# Design review: a nanobody against a DUF1462 family protein

The target was a DUF1462 family protein from Syntrophomonadaceae.

Target sequence: MTDERVLVEVFNGTQVPSGCDCTSCPSASGCGPATSQQEMANKLTEDLREAFGSQVEVRYIDVDKEGLDNYPVMSQVLQRGYPYPITVINGEPRYAGGIMVAEVKQSITQILGKQE

Starting nanobody, numbered sequentially along the chain: QVQLQESGGGLVQAGGSLRLTCALSERTISSYNLGWFRQPPGKEREFVASLDWYSGITHYTDSVKGRFTISRDNAENTLYLQMNSLKTEDTAVYYCAADRIVSPPGGGLYDYWGQGTQVTVSS

Predicted starting complex, target first:
Amino acid sequence: MTDERVLVEVFNGTQVPSGCDCTSCPSASGCGPATSQQEMANKLTEDLREAFGSQVEVRYIDVDKEGLDNYPVMSQVLQRGYPYPITVINGEPRYAGGIMVAEVKQSITQILGKQE
Amino acid sequence: QVQLQESGGGLVQAGGSLRLTCALSERTISSYNLGWFRQPPGKEREFVASLDWYSGITHYTDSVKGRFTISRDNAENTLYLQMNSLKTEDTAVYYCAADRIVSPPGGGLYDYWGQGTQVTVSS
Repeated sequence: MTDERVLVEVFNGTQVPSGCDCTSCPSASGCGPATSQQEMANKLTEDLREAFGSQVEVRYIDVDKEGLDNYPVMSQVLQRGYPYPITVINGEPRYAGGIMVAEVKQSITQILGKQE
Repeated sequence: QVQLQESGGGLVQAGGSLRLTCALSERTISSYNLGWFRQPPGKEREFVASLDWYSGITHYTDSVKGRFTISRDNAENTLYLQMNSLKTEDTAVYYCAADRIVSPPGGGLYDYWGQGTQVTVSS
């Protein structure tokens, strides 16, 4: 809470909020299986820790295990039709449909540049 | 709610250049991923270029790479598309669009759209 670190949370899974109808949702490729995205999330974690050390905290959230009840902002993002995985930086959803390593690293660099 | 207004379209000869402008009405523009799309005559709207305002990273569709440049001016809340070496196949209505969440190139659900500006490239 009082940390100056950047929090990166990667939400992944197959669970969607009730009321999402696959026939009316956008046909996004992100509705596919999540297994290779777990490997990419692990790579992101390694890359961010290597680049930023203790200035970044990375969490991976398996939505199929944790559910969406504690993540109402995530439910809203999913209801809009954004596909997993979804990357949240300091509580704000920023990326969806893939692990976008270069973009995440630059976002963190800009955040850390403003904190100094 | 952001509002978008394109300008700068017109008639240009092949090989020429044109700069499109998209004026944005909201001061919180730094929270948006911005893009240019185009709709050629009789075809569906297609992705041209995007800029993640937060990270500054840009993406381009292959057919415009090296010829088009997306950029922004934070002080003026303005997005640009510089179009060089124009070809007749670049003829389309060009739209700017905004999205709060960045998706891989060509994706995204862009909620906010401008009205479009016509670009016509003559041979």

Every structure and outcome here reflects a computational prediction of the interface, not a laboratory measurement.

## Trial 1: W53S+R100Q

W53S+R100Q ranked better than the starting design and became the current lead. In the binder's CDR2, neither tryptophan nor serine at position 53 kept a consistent contact with the target. In CDR3, R100 had only grazed target P93, whereas Q100 formed a hydrogen bond to target R80. Binder D52 also gained packing against target Y95, while binder Y54 lost its packing against target S107.

Replacing a positive charge with a neutral amide near a target arginine plausibly helped, but neither mutation was tried alone.

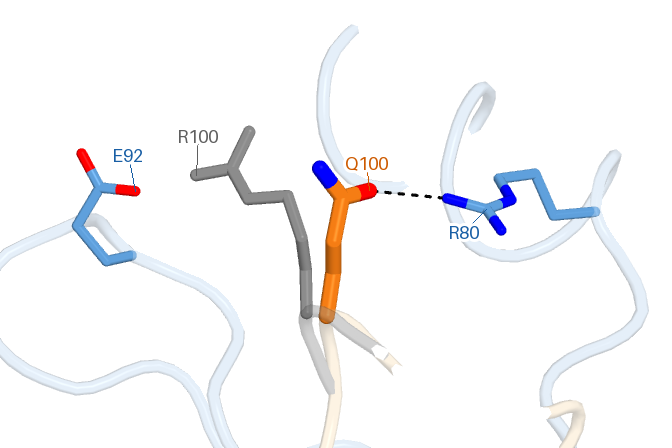
R100Q is shown with target R80 and E92, with the old side chain in gray, the new one in orange and target residues in blue. The close-ups each come from a single predicted structure, whose polar contacts are dashed; a bond that most other predictions lack is treated as absent in the text.

## Trial 2: V102I

V102I ranked far worse than the current lead. Binder V102 had formed backbone-to-backbone hydrogen bonds with R94 and A96 on a target strand, while resting against target Y95 and M100. With isoleucine, the binder could not be placed reliably. The mutation kept the hydrophobic, branched character and added just one carbon, suggesting a close fit around valine.

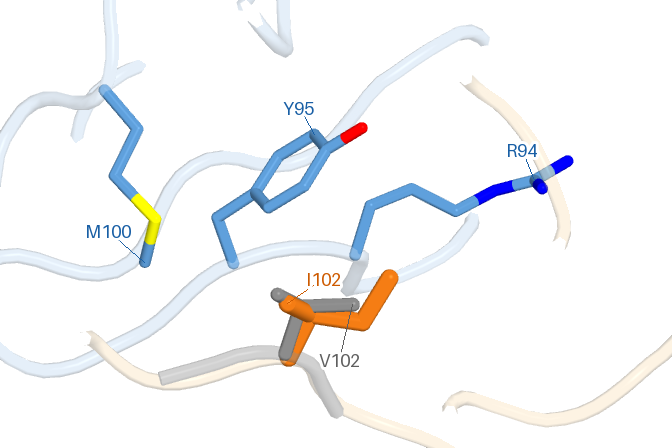
V102I is shown beside target R94, Y95 and M100.

## Trial 3: S55R

The calculation strongly disfavored S55R. The small CDR2 serine had sat against E103 and Q106 on a target helix, and the arginine variant had no dependable binding arrangement. Although the acidic E103 offered a possible charge partner, the long side chain may not have fitted so close to the helix.

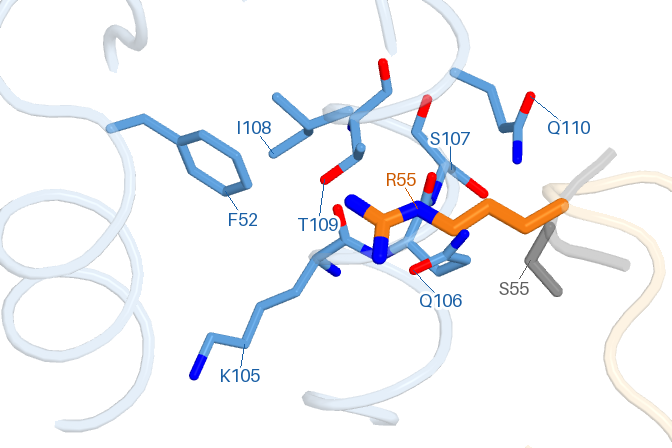
S55R is overlaid on the earlier design's pose, near target residues including Q106, S107 and Q110.

## Trial 4: I57N

With I57N, the design ranked worse. Binder I57, also in CDR2, had lain across A102, E103 and Q106 of the target helix, and the modelled complex became uncertain without it. Isoleucine can cover an alanine and the carbon stems of polar side chains, a role that the polar asparagine probably filled less well.

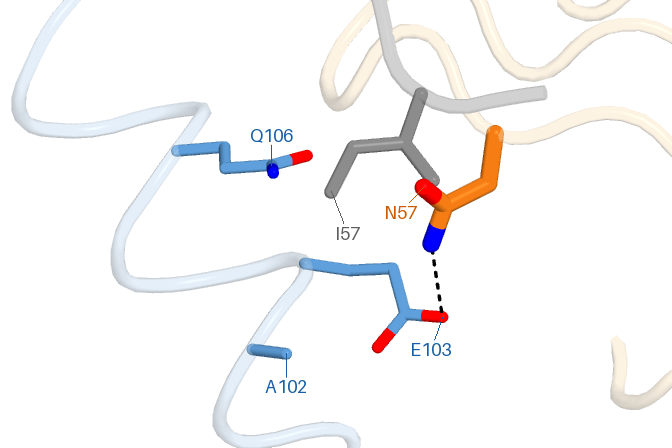
I57N appears with target A102, E103 and Q106.

## Trial 5: Y54F+V102I

Y54F+V102I was disfavored relative to the current lead. Binder Y54 had leaned on target R94, and phenylalanine kept its ring while removing its hydroxyl. V102I again enlarged the binder residue paired with the target strand. The prediction was too uncertain to assign new contacts to either position. V102I alone had ranked far worse and could account for the loss, leaving the effect of Y54F unclear.

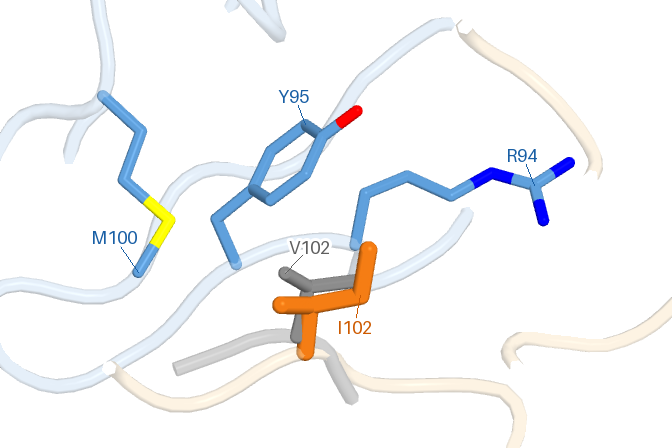
The V102I mutation of this pair is shown with target R94, Y95 and M100.

## Trial 6: S55D

S55D ranked far worse. The serine's contacts with target E103 and Q106 gave way to a poorly defined complex. Aspartate may have been repelled by E103, but the positively charged arginine had also fared badly, so limited room offered a simpler explanation for both.

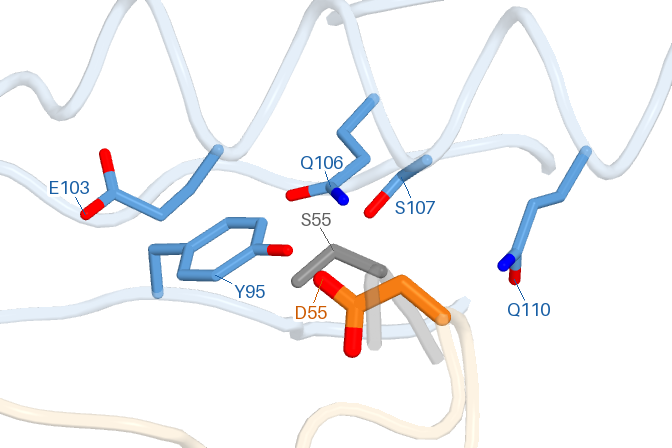
S55D is drawn among target Y95, E103, Q106, S107 and Q110.

## Trial 7: S55Y

S55Y was heavily disfavored by the calculation. Tyrosine retained a hydroxyl but carried it on a large ring, far from where serine had met target E103 and Q106. No reliable placement emerged. Since this replacement was neutral, the result pointed further toward shape as a constraint at this position.

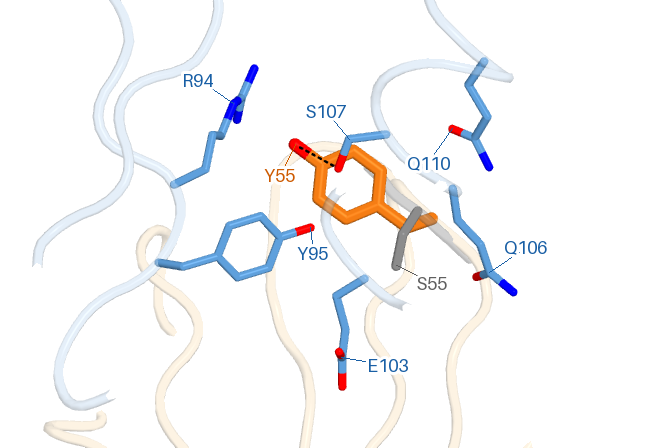
S55Y is shown with target R94, Y95, E103, Q106, S107 and Q110.

## Trial 8: S55V+L109I

The pair S55V+L109I ranked worse than the current lead. Binder S55 had contacted the target helix, while binder L109 in CDR3 had rested on target loop residues G81 and Y82. Both mutations introduced branching next to the backbone, and the binder's position became uncertain. Either could have disturbed the fit, and their effects could not be separated.

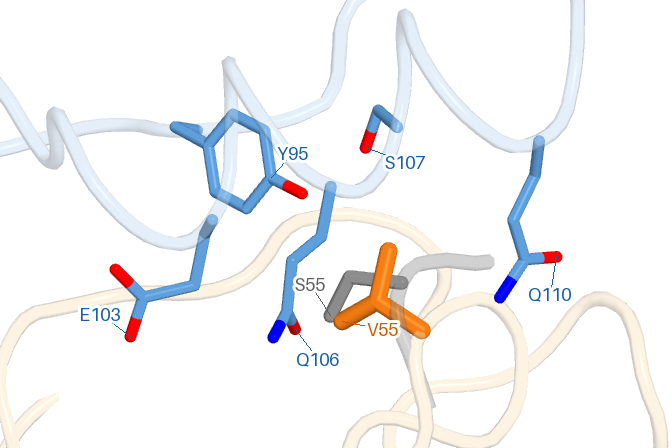
The S55V mutation of this pair appears with target Y95, E103, Q106, S107 and Q110.

## Trial 9: L109G

The calculation disfavored L109G. Glycine removed the side chain that had covered target G81 and Y82, and the resulting complex was too doubtful to interpret. Lost hydrophobic contact was a likely cause, perhaps together with a more flexible CDR3.

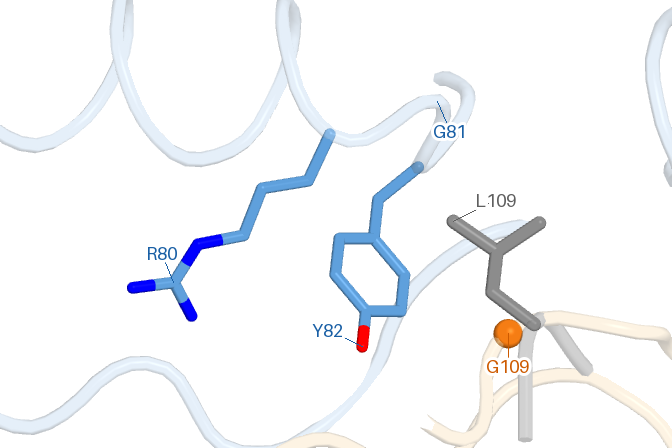
L109G is shown next to target R80, G81 and Y82.

## Trial 10: S55G

S55G ranked far worse. It removed the side chain that had touched target E103 and Q106, and the binder no longer had a well-defined position. Crowding could not explain this result. Taken together, the variants suggested that serine suited the site by being small and polar while still making contact and restraining the loop more than glycine.

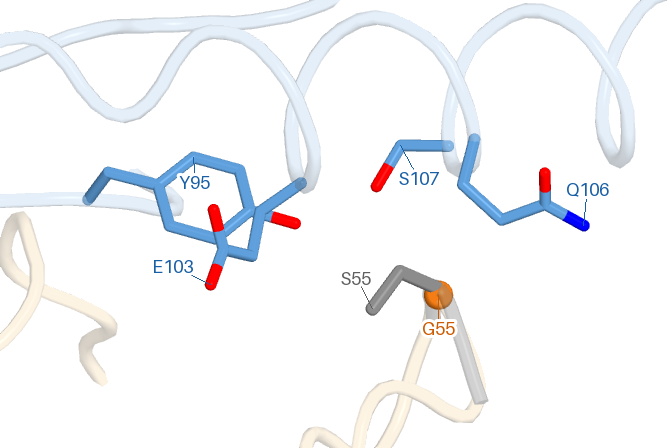
S55G is overlaid on the earlier design's pose, with target Y95, E103, Q106 and S107.

## Trial 11: D52F

D52F was strongly disfavored. Binder D52 in CDR2 had both hydrogen-bonded to and packed against target Y95, whereas the phenylalanine variant yielded no trustworthy interface. The ring could not supply that hydrogen bond and needed more space, which probably outweighed any opportunity for aromatic stacking.

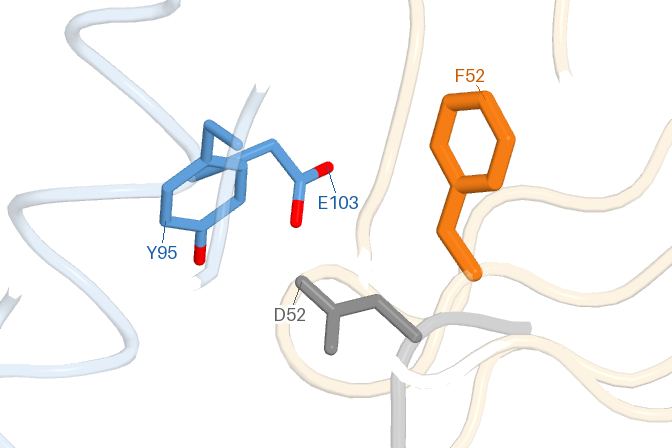
D52F is drawn with target Y95 and E103.

## Trial 12: I101R

With I101R, the design ranked far worse. Binder I101 in CDR3 had nestled among target V77, Y82 and the strand from P93 to A96, a largely hydrophobic patch. The arginine variant could not be positioned with confidence. Burying a charge there was probably costly, especially near target R80 and R94.

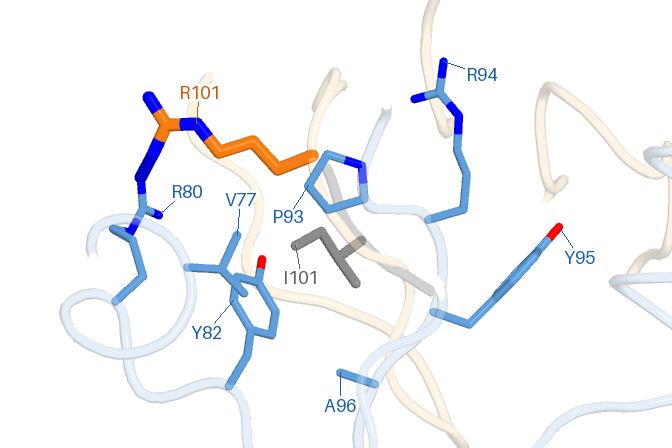
I101R is shown among target V77, R80, Y82 and P93 through A96.

## Trial 13: P104W

P104W ranked worse than the current lead. The CDR3 proline had sat against target G97 and M100, but tryptophan only brushed target A96 and M100. Binder I101 also lost its packing against target A96. The larger residue thus made looser contact, suggesting that the compact proline better matched this surface or better held the loop's shape.

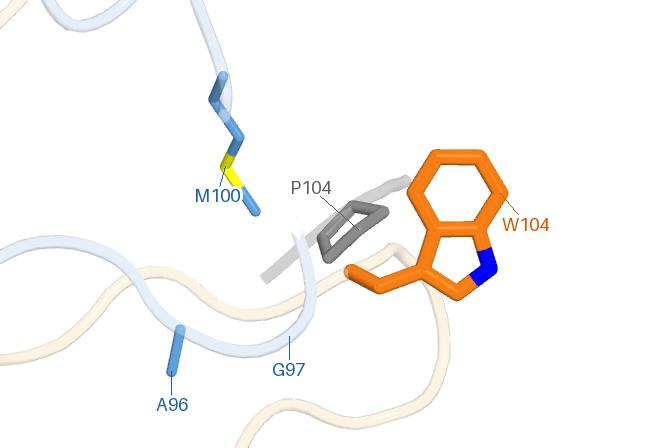
P104W appears beside target A96, G97 and M100.

## Trial 14: G107Y

G107Y was strongly favored by the calculation and joined W53S+R100Q in the current lead. The CDR3 glycine had made no lasting target contact, and tyrosine only lightly touched target loop residues P83 and G97. Meanwhile, packing was lost between binder I101 and target A96, and between binder L109 and target G81.

These contacts did not explain so large a gain. Tyrosine may have restricted a glycine-rich loop or shielded the edge of the interface.

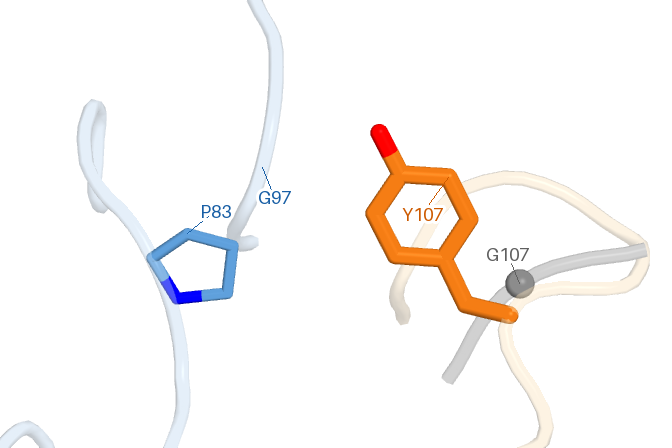
G107Y is shown with target P83 and G97.

## Trial 15: V102M

V102M ranked far worse than the updated lead. Methionine kept valine's backbone hydrogen bonds to target R94 and A96 and its packing against target Y95 and M100, so the contacts gave no explanation. Alongside V102I, the result suggested that hydrophobic side chains larger than valine fitted poorly here.

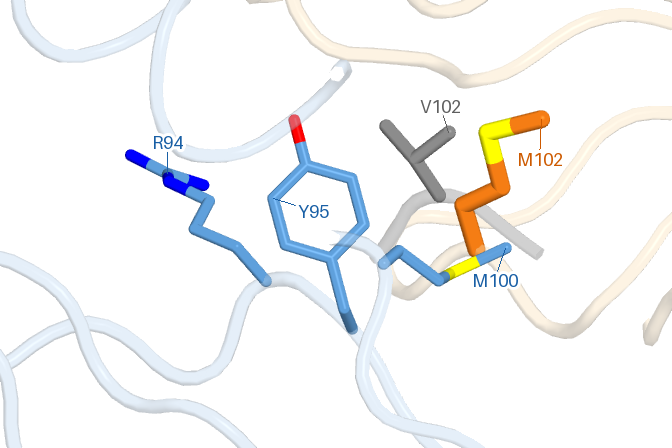
V102M is drawn against target R94, Y95 and M100.

## Trial 16: D99S

D99S ranked better and was carried into the current lead. Binder D99 in CDR3 had hydrogen-bonded to and packed against target Y82, while serine made only glancing contact with it. The gain was therefore not evident from the contacts. One possibility was that partly burying the aspartate's charge had cost more than its hydrogen bond returned.

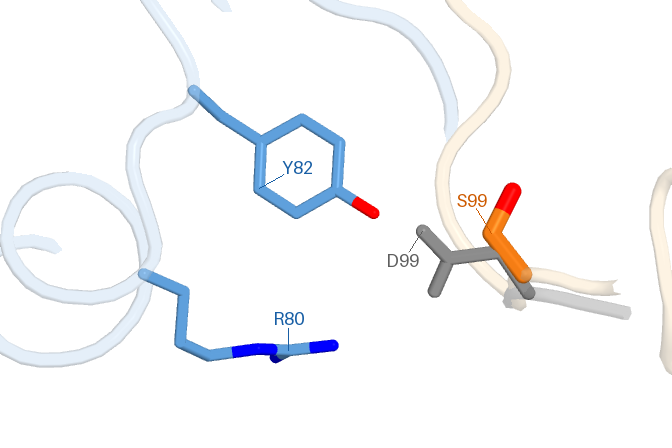
D99S is shown near target R80 and Y82.

## Trial 17: P104D

The calculation disfavored P104D. Aspartate preserved proline's contact with target G97 and added a backbone-to-backbone hydrogen bond with target A96. A backbone hydrogen bond also appeared between binder Y54 and target S107. These additions did not account for the decline. As with P104W, losing proline's constraint on the loop may have mattered more.

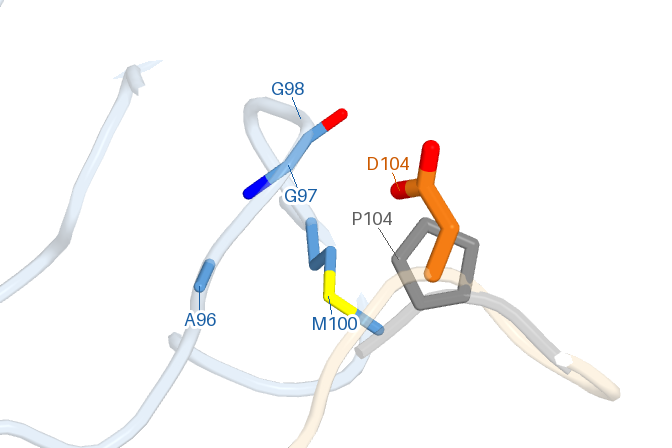
P104D appears with target A96, G97, G98 and M100.

## Trial 18: S103E+D111L

S103E+D111L ranked far worse, leaving the current lead unchanged. In CDR3, S103 had skimmed target Y82, A96 and M100, and glutamate packed more fully against Y82 and A96. Binder D111 had formed a salt bridge with target R80 and a hydrogen bond to target Y82, whereas leucine merely rested against R80. Binder L109 exchanged its packing against target P83 for a backbone hydrogen bond to target Y82.

Losing the salt bridge was a plausible cause, but so was placing a charge against a nonpolar surface, and neither mutation was tested separately.

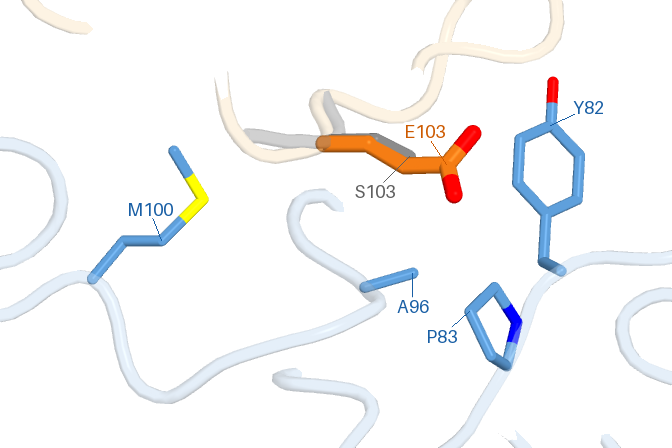
The S103E mutation of this pair is shown with target Y82, P83, A96 and M100.

## The final design

The best design came from trial 16 and carried W53S+D99S+R100Q+G107Y. It ranked far better than the starting nanobody, and its interface was predicted with confidence.

Final sequence: QVQLQESGGGLVQAGGSLRLTCALSERTISSYNLGWFRQPPGKEREFVASLDSYSGITHYTDSVKGRFTISRDNAENTLYLQMNSLKTEDTAVYYCAASQIVSPPGYGLYDYWGQGTQVTVSS

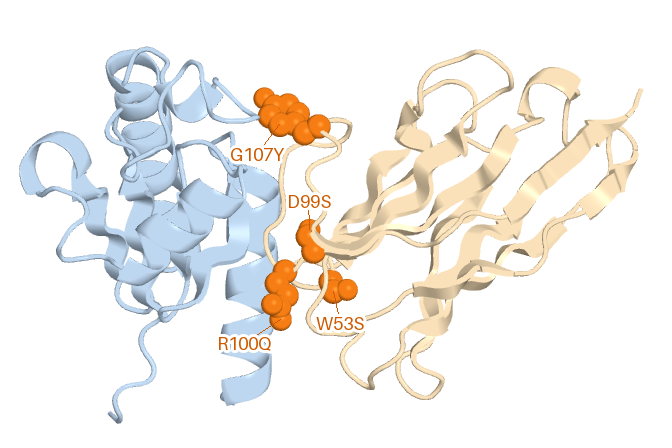
The whole final complex is shown with the target in pale blue, the binder in pale orange and the side chains that differ from the start as orange spheres.

## What this target wants from a binder

The predictions favored a CDR3 fitted closely to the target strand, with hydrophobic I101 in the patch around target V77, Y82 and Y95, compact V102 pairing its backbone with target R94 and A96, and proline at 104. They also favored keeping leucine at 109 against target Y82. Acidic D111 opposite target R80 appeared worth retaining, although it was changed only in a pair.

In CDR2, the preferred residues were D52 for its hydrogen bond to target Y95, with small, polar S55 and hydrophobic I57 against the target helix. In the final model, binder Y54 also lay against target R94 and binder H59 hydrogen-bonded to target E103, though neither was probed alone.

The predicted gains came from around this core: tyrosine at binder position 107, neutral serine at 99, and W53S+R100Q together. The calculations argued against enlarging binder V102, putting arginine at 101, replacing S55 or P104, placing a bulky ring at 52, or stripping hydrophobic contact from 57 or 109. They also gave little reason to chase extra contacts for their own sake, since one design gained hydrogen bonds and ranked worse while another lost a hydrogen bond and ranked better.